# Designing a minibinder against a Streptomyces TetR family protein

The target is a TetR family transcriptional regulator C-terminal domain-containing protein from Streptomyces.

Target sequence: MLAVLGFHDRSRAARFDPPAHGLRRLLDHMLDALQEEVRSPGLTRLFATTAGEATDPAHPAHDYFRRRFELMRENNARAVRASIEAGLVRADVDPEALGRALVAVADGLTAQWLMDPSFDVVQHVRKHLEMLMRGIVTDGGGLTAP

Starting binder: MKEDIIKKLKKAYEKLSELLEKKNYEDAVKVIKKFLEDNPDEELWEDAARALESGDDRWLFLIIFLAYLYTQIRRLAQ

Computed backbone of the complex, before any changes:
């Protein structure tokens, strides 16, 4: 039975096909998903607590969350790579590192929002993504320019 | 009392697990709706109703609800 928890064909990560869409579409998708999370605080809290518990390899959802995070990183990295190949993002950006960091920012700010729902988490994530984009597009300098 | 709650949770967990393994999502949704009617949690019930009707988030909710039942059983058992 627990093997079915590793089945993920309808997960949020599986619904996104980044080779067709690139980084801008990925970021829009992330904000849309976050907006839906804000509308569903009970489910969002349940997701966050369950994901934390599932870090234990013995937890029945461990393989599901492990695979879900892998798919999200892989999809994000493909969107970053597609944007590099299109000349929109600097070639020195590491697609795997950024793909992982995008998940971390959304999840981290959501966790803070669950503790303090008075701040506008969607706008905080949006502002962070805008700063990130200015740092990685080909005409931006970032913190350190080559 | 505590034992009765654990039995109900185990029954729901096992039923839901079986239905998901068979990919019987429609009956899985019915199990969750019945559980929430019998064990009200106003915030979660409203969110669940939206997720179960949206389609795209249905699978995610089915998985995390199954994990939720597991956690409740564990907590009540000790």
């Amino acid at each position: 039975m627990l093997a079915v928890l590793g089945f993920h064909d309808r997960s949020r990560a599986a619904r996104f096909d980044p080779p067709a869409h690139g980084l801008r579409r990925l970021l829009d998708h992330m904000l849309d998903a976050l907006q839906e999370e804000v509308r569903s605080p009970g489910l969002t809290r349940l997701f966050a607590t369950t994901a934390g518990e599932a870090t234990d390899p013995a937890h029945p959802a461990h393989d599901y969350f492990r695979r879900r995070f892998e798919l999200m990183r892989e999809n994000n990295a493909r969107a970053v790579r597609a944007s590099i190949e299109a000349g929109l993002v600097r070639a020195d950006v590491d697609p795997e590192a950024l793909g992982r960091a995008l998940v971390a920012v959304a999840d981290g700010l959501t966790a803070q929002w669950l503790m303090d729902p008075s701040f506008d988490v969607v706008q905080h994530v949006r502002k962070h993504l805008e700063m990130l984009m200015r740092g990685i597009v080909t005409d931006g300098g970032g913190l350190t320019a080559p | 009392m505590k034992e009765d709650i654990i039995k109900k949770l185990k029954k729901a967990y096992e039923k839901l697990s079986e239905l998901l393994e068979k990919k019987n999502y429609e009956d899985a949704v019915k199990v969750i709706k019945k559980f929430l009617e019998d064990n009200p949690d106003e915030e979660l019930w409203e969110d669940a109703a939206r997720a179960l009707e949206s389609g795209d988030d249905r699978w995610l909710f089915l998985i995390i609800f199954l994990a939720y039942l597991y956690t409740q059983i564990r907590r009540l058992a000790q």

All structures and outcomes here come from computation, and none has been measured.

## Leucine in place of Ile64

The first mutant has leucine in place of Ile64, in the binder's fourth helix. The starting design has no reliable placement on the target, so the isoleucine's contacts are unknown.

Computed binding goes up, and this becomes the best design so far. Leu64 rests against the target's Leu46, Phe47 and Thr50. The two side chains are equal in size, so shape is the likely cause: leucine branches farther from the backbone and may fit this mostly nonpolar patch better. It also favors helices more.

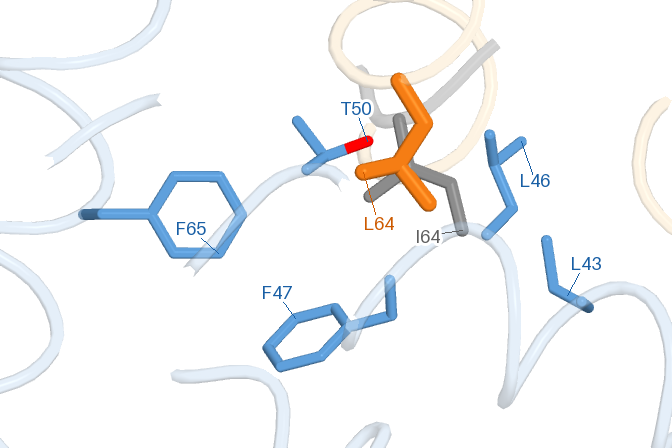
Leucine (orange) in place of Ile64 (gray), with the target's Leu43, Leu46, Phe47, Thr50 and Phe65 in blue. These views use one predicted model apiece and draw its polar contacts as dashes; the discussion ignores those that don't recur across predictions.

## Aspartate in place of Tyr13

This mutant puts aspartate in place of Tyr13, a first-helix residue that lies against the target's Pro60.

The modelled interface deteriorates sharply, and Tyr13 stays. The binder can no longer be placed with confidence. A short, charged side chain probably cannot replace the ring's packing, whether against the proline or within the binder.

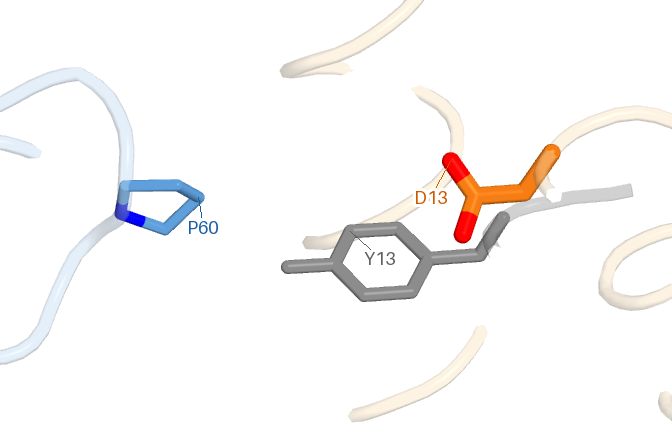
Aspartate in place of Tyr13, with the target's Pro60.

## Glycine in place of Leu64, leucine in place of Ala67, glycine in place of Arg75

All three changes fall in the fourth helix. Leu64 sits on the target's Leu46, Phe47 and Thr50, Ala67 grazes its Thr50, His59 and Ala61, and Arg75 forms a salt bridge with its Glu53.

Computed binding goes far down, so the changes are dropped. No dependable bound arrangement emerges. Glycine removes the leucine's packing and tends to loosen helices, which makes it a likely cause, though the other changes may contribute.

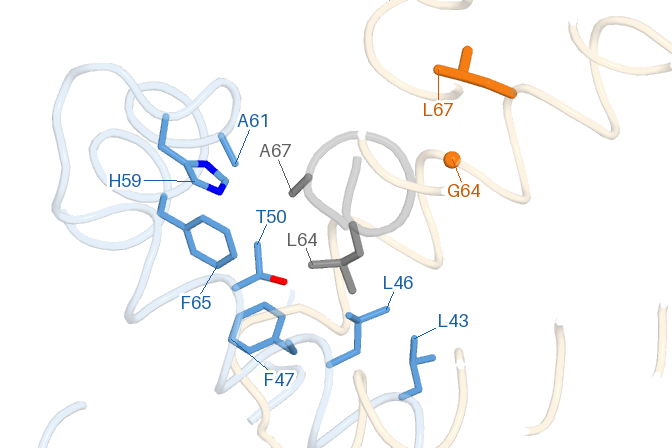
Glycine in place of Leu64 and leucine in place of Ala67, overlaid on the earlier pose near the target's Leu46, Phe47, Thr50 and Ala61.

## Threonine in place of Ile63, arginine in place of Thr71

In the fourth helix, Ile63 leans on the target's Tyr64, while Thr71 touches and hydrogen-bonds to its Glu53.

The modelled interface improves, and both changes carry forward. Thr63 still meets the target's Tyr64, and Arg71 takes over the salt bridge to its Glu53 from the binder's Arg75. The binder's Arg50 gains a hydrogen bond to the backbone of target Arg39, and its Ala67 settles onto target Thr50. The new charge pair may seat the helix better, but neither change is tested alone.

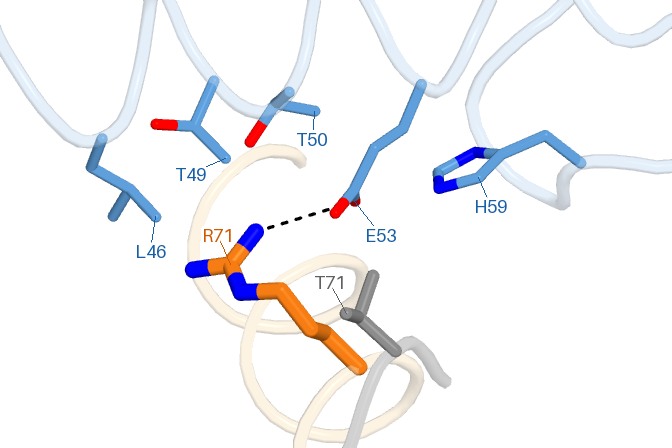
Arginine in place of Thr71, with the target's Thr49, Thr50 and Glu53.

## Methionine in place of Leu60, tryptophan in place of Thr63, lysine in place of Leu64

These fourth-helix residues face a surface rich in aromatic rings. Leu60 contacts the target's Phe47, Tyr64 and Arg68, Thr63 its Tyr64, and Leu64 its Leu46, Phe47, Thr50 and Phe65.

Computed binding goes down steeply, leaving the best design so far unchanged. The mutant has no trustworthy placement. Burying lysine's charge among nonpolar groups is probably costly, and the bulky tryptophan may add crowding.

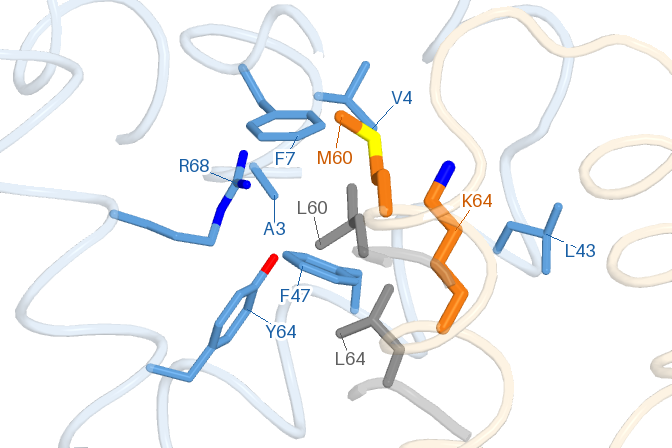
Methionine in place of Leu60 and lysine in place of Leu64, with the target's Leu43, Phe47, Tyr64 and Arg68.

## Glutamate in place of Ala67, arginine in place of Tyr68

Farther along the fourth helix, Ala67 rests on the target's Thr50 and Tyr68 on its Leu46.

With this pair the modelled interface deteriorates badly, and neither is kept. The binder's position becomes uncertain. Both changes bring charge to packing sites, where shedding water may cost more than any new contact repays.

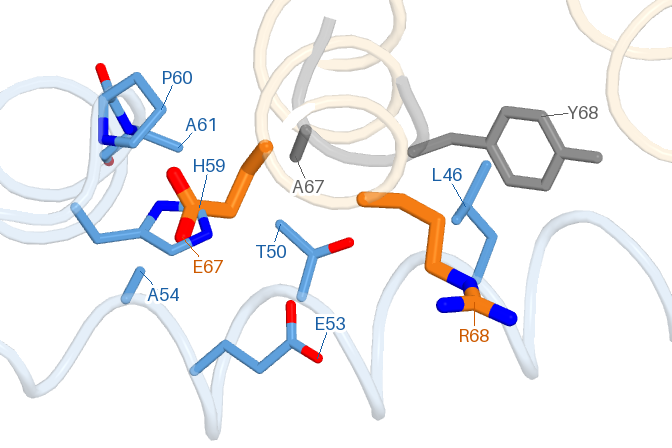
Glutamate in place of Ala67 and arginine in place of Tyr68, overlaid on the earlier pose near the target's Leu46, Thr50 and Glu53.

## Proline in place of Trp59, histidine in place of Leu60, phenylalanine in place of Ala67

In the fourth helix, Trp59 only brushes the target's Arg10 and Tyr64. Leu60 lies against the target's Phe47, Tyr64 and Arg68, and Ala67 against its Thr50.

Computed binding goes up, making this mutant the best design so far. His60 keeps the leucine's partners and adds hydrogen bonds to the target's Tyr64 and Arg68. Phe67 spreads over the target's Thr50, Pro60, Ala61 and Tyr64, while Pro59 makes no lasting contact.

Elsewhere, the binder's Asp56 gains packing against target Arg15, and its Arg71 trades packing on target Glu53 for a hydrogen bond to target Thr49. Its Leu64 loses touch with the target's Thr50 and Phe65. The phenyl ring plausibly fills space that alanine leaves empty, and histidine suits a partly aromatic, partly polar site, but the credit belongs to the set.

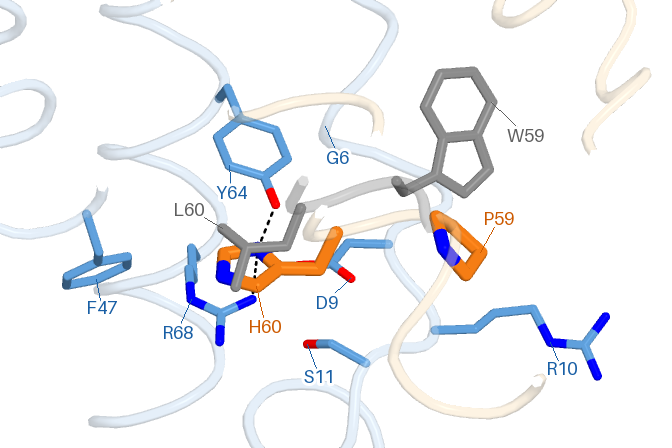
Histidine in place of Leu60 and proline in place of Trp59, with the target's Arg10, Phe47, Tyr64 and Arg68.

## Serine in place of Asp47, glutamate in place of Asp56, isoleucine in place of Phe67

Asp47, in the third helix, touches the target's Ser40 and Leu43 and hydrogen-bonds to the backbone of its Gly42 and Leu43. In the fourth helix, Asp56 forms a salt bridge with target Arg15, and Phe67 covers the target's Thr50, Pro60, Ala61 and Tyr64.

The modelled interface deteriorates greatly, and the mutant is set aside. No convincing complex is predicted. Serine may be too short to reach the backbone groups, and isoleucine lacks the broad ring, so either could be responsible.

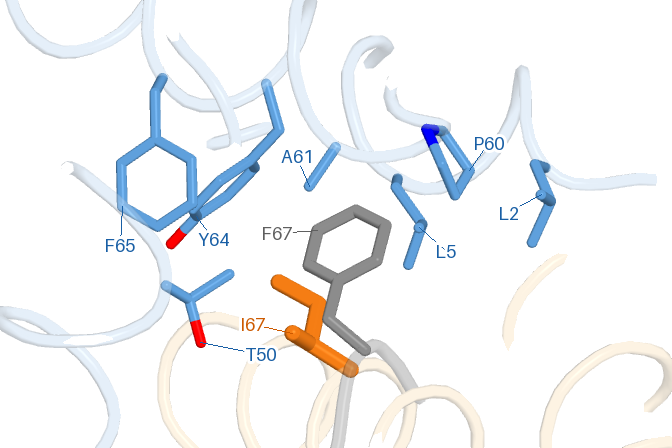
Isoleucine in place of Phe67, with the target's Thr50, Pro60, Ala61, Tyr64 and Phe65.

## Proline in place of Lys23, aspartate in place of Glu43, glutamine in place of Arg50

The binder's Lys23 sits in a loop with no persistent target contact. In the third helix, Glu43 lies on the target's Pro41 and Gly42 and pairs with its Arg45, while Arg50 hydrogen-bonds to the backbone of its Arg39.

Computed binding goes down, and the changes are discarded. Asp43 merely skims target Gly42, Gln50 skims target Arg39, and Pro23 finds no partner. The shorter side chains probably fall short of the salt bridge and the hydrogen bond.

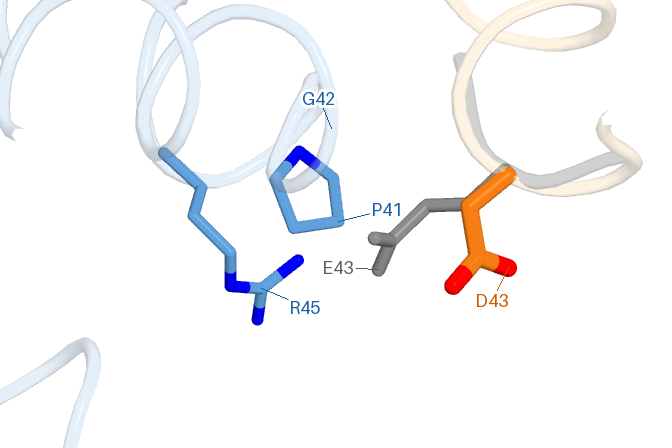
Aspartate in place of Glu43, with the target's Pro41, Gly42 and Arg45.

## Tryptophan in place of Leu20, serine in place of Asp57, threonine in place of Arg71

Leu20, in the first helix, has no regular target partner. In the fourth, Asp57 touches the target's Ser11 and holds its Arg12 by a salt bridge and a backbone hydrogen bond. Arg71 hydrogen-bonds to the target's Thr49 and Thr50 and pairs with its Glu53.

Here computed binding goes down by a wide margin, and nothing carries forward. Trp20 and Ser57 make no stable target contact, and Thr71 hardly reaches target Glu53. The binder's Asp56 also loses its packing on target Arg15. The binder's Arg75 resumes its bridge to Glu53, apparently too little to offset the lost polar links.

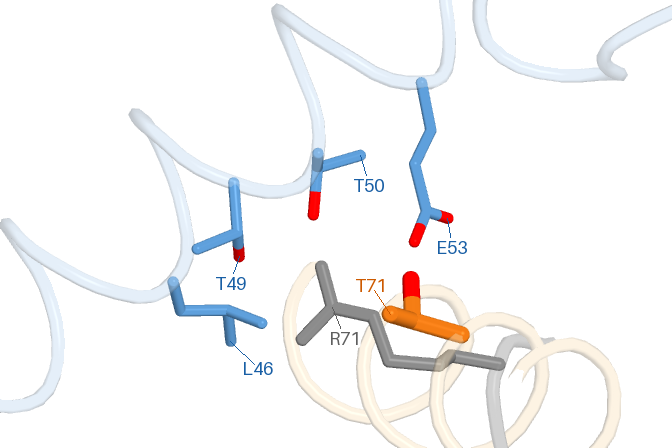
Threonine in place of Arg71, with the target's Leu46, Thr49, Thr50 and Glu53.

## Tryptophan in place of Tyr13, serine in place of Phe67

The first helix's Tyr13 now only grazes target Pro60, whereas the fourth helix's Phe67 spans the target's Thr50, Pro60, Ala61 and Tyr64.

The modelled interface deteriorates severely, so both old residues stay. Trp13 reaches target Met1, and Ser67 retains only target Thr50. Losing the ring's coverage is a plausible cause, although earlier designs manage with alanine there and the tryptophan may also interfere.

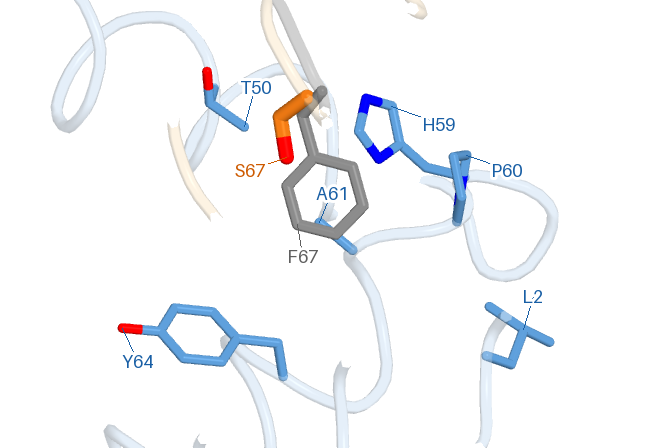
Serine in place of Phe67, with the target's Thr50, Pro60, Ala61 and Tyr64.

## Serine in place of Leu64

This mutant's only change is serine in place of Leu64, which rests on the target's Leu46 and Phe47.

Computed binding goes down drastically, and leucine is retained. The binder loses its well-defined placement. This isolates what the glycine and lysine mutants suggest: the patch appears to need a well-fitting hydrophobic side chain.

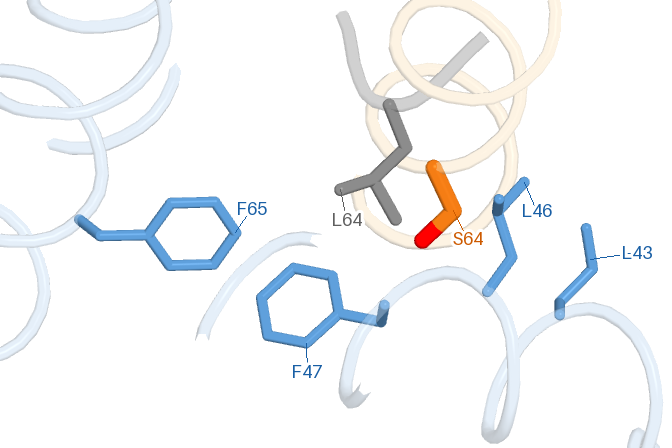
Serine in place of Leu64, with the target's Leu43, Leu46, Phe47 and Phe65.

## Arginine in place of Leu44

In the third helix, arginine goes in place of Leu44, which contacts the target's Leu43.

The modelled interface deteriorates heavily, and the change is dropped. Arg44 just brushes target Gly42. The binder's Glu43 loses its hold on the target's Gly42 and Arg45, and its Asp47 stops packing against target Leu43, although its Trp45 gains contact with target Leu46. A long, charged residue at this nonpolar spot seems to unsettle its neighbors too.

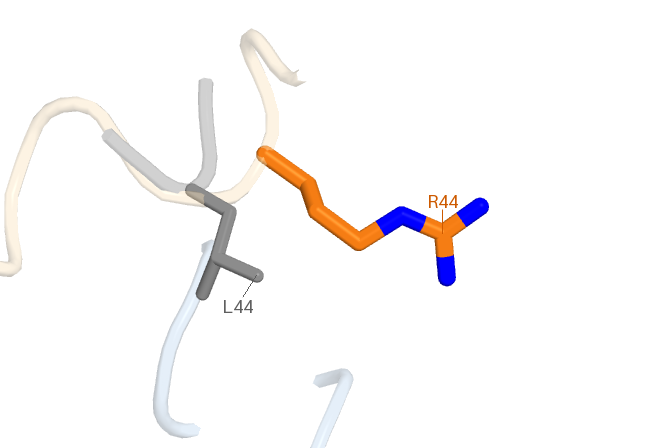
Arginine in place of Leu44, with the old binder overlaid on the new pose and no target residue close enough to draw.

## Phenylalanine in place of Leu20, leucine in place of Ala51

Leu20 in the first helix makes no sustained target contact, and Ala51 in the third lightly touches target Leu43.

Computed binding goes far down, and the best design so far stands. Phe20 stays off the target, while Leu51 presses against target Leu43. The binder's Glu43 gains a hydrogen bond to the backbone of target Gly42, but its Asp56 loses packing on target Arg15 and its Arg71 loses the bond to target Thr50. These small exchanges do not readily explain so large a drop; the added bulk may strain the binder's fold or seating.

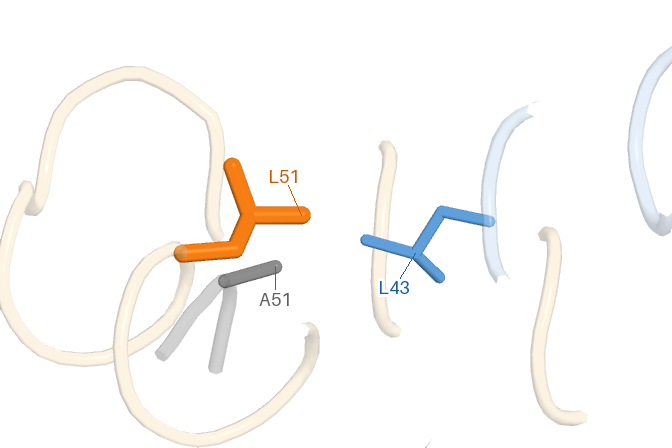
Leucine in place of Ala51, with the target's Leu43.

## Alanine in place of Asn39, threonine in place of Phe61, isoleucine in place of Phe65

Asn39 lies in a binder loop without a consistent target partner. In the fourth helix, Phe61 sits against target Leu43 and Phe65 skims target Leu46.

The modelled interface improves, and all three changes are adopted. Ala39 remains free of the target, Thr61 still meets its Leu43, and Ile65 still skims its Leu46. These contacts leave the gain unexplained.

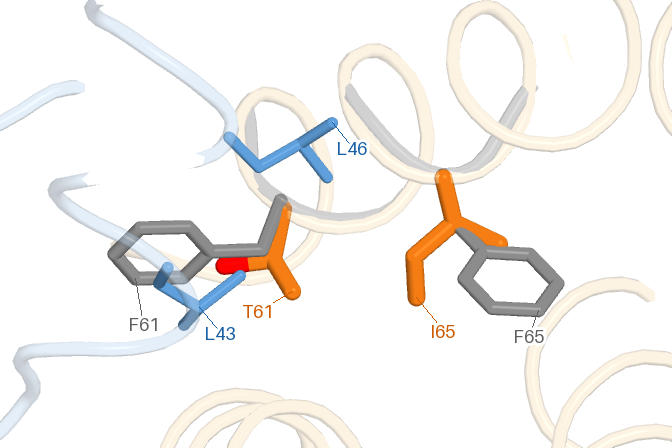
Threonine in place of Phe61 and isoleucine in place of Phe65, with the target's Leu43 and Leu46.

## Glutamate in place of Asp4, glutamate in place of Lys23, valine in place of Arg58

Asp4 in the first helix and Arg58 in the fourth have no lasting target contacts. The loop residue Lys23 now lies against target His8.

Computed binding is about the same, and the changes are not kept. None of the new residues engages the target, which suggests that the histidine contact matters little.

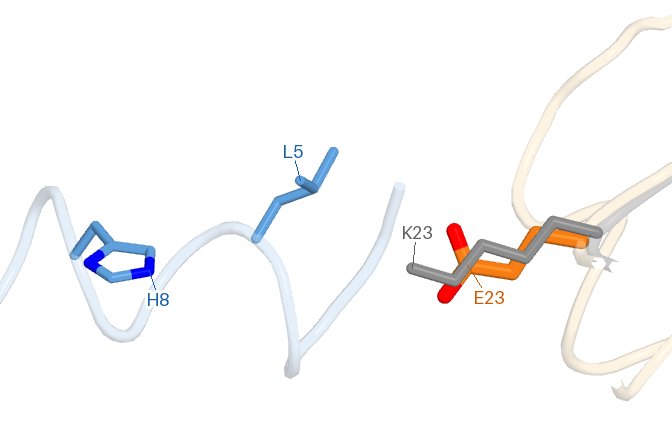
Glutamate in place of Lys23, with the target's Leu5 and His8.

## Glutamine in place of Glu3, lysine in place of Glu18

Both glutamates belong to the binder's first helix, and neither holds a target contact.

The modelled interface fares much as before, so the glutamates stay. The binder shifts on the target, but neither new residue makes a stable contact. Charge at these sites probably contributes little.

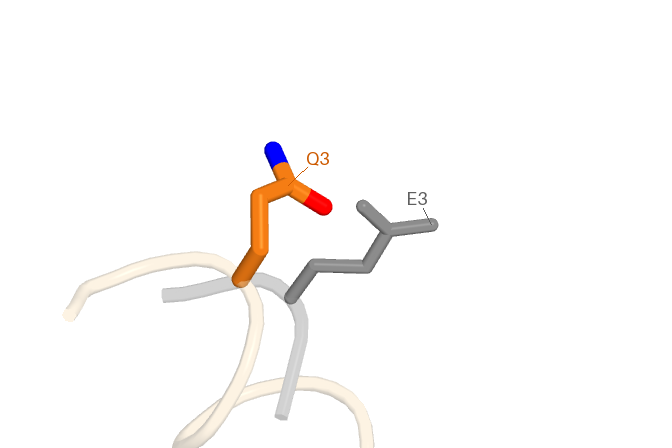
Glutamine in place of Glu3, with no target residue near enough to show.

## The overall best design and what the target wants

Overall best binder: MKEDIIKKLKKAYEKLSELLEKKNYEDAVKVIKKFLEDAPDEELWEDAARALESGDDRPHTLTLILFYLYRQIRRLAQ

It differs from the start by Ala39, Pro59, His60, Thr61, Thr63, Leu64, Ile65, Phe67 and Arg71. Its computed binding is far better, and its interface is predicted with confidence.

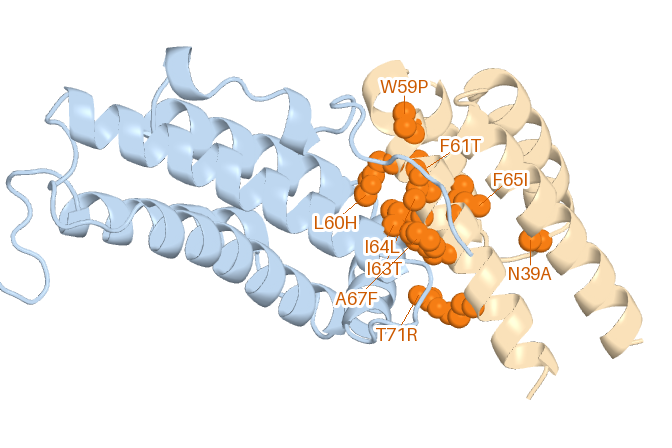
The final complex, with the target pale blue, the binder pale orange and the side chains that differ from the start as orange spheres.

The predictions favor a hydrophobic center on the binder's fourth helix. The clearest evidence is for Leu64 against the target's Leu46 and Phe47, since both isoleucine and serine do worse as single differences. On the third helix, nonpolar Leu44 against the target's Leu43 and Leu46 is strongly preferred to arginine. Grouped changes support an aromatic ring at binder position 67, over the target's Thr50, Ala61, Tyr64 and Phe65, and a hydrogen-bonding ring at position 60, beside its Phe47, Tyr64 and Arg68. The binder's Thr61, Thr63, Tyr68 and Tyr70 complete the packing.

Around this center, again judging from grouped changes, the predictions favor charged side chains that can reach their partners. The binder's Arg71 links to the target's Thr49, Thr50 and Glu53, its Glu43 to target Arg45, and its Asp57 to target Arg12. Its Asp47 bonds to the target backbone at Gly42 and Leu43, and its Arg50 to the backbone at target Arg39.

The predictions disfavor mutants that put charge at binder positions 44, 64, 67 or 68, shrink Leu64 or Phe67, shorten the polar side chains at the rim, or add bulk at positions 20 and 51 together. They also disfavor aspartate in place of Tyr13, a reminder that a residue with little target contact is not always free to change.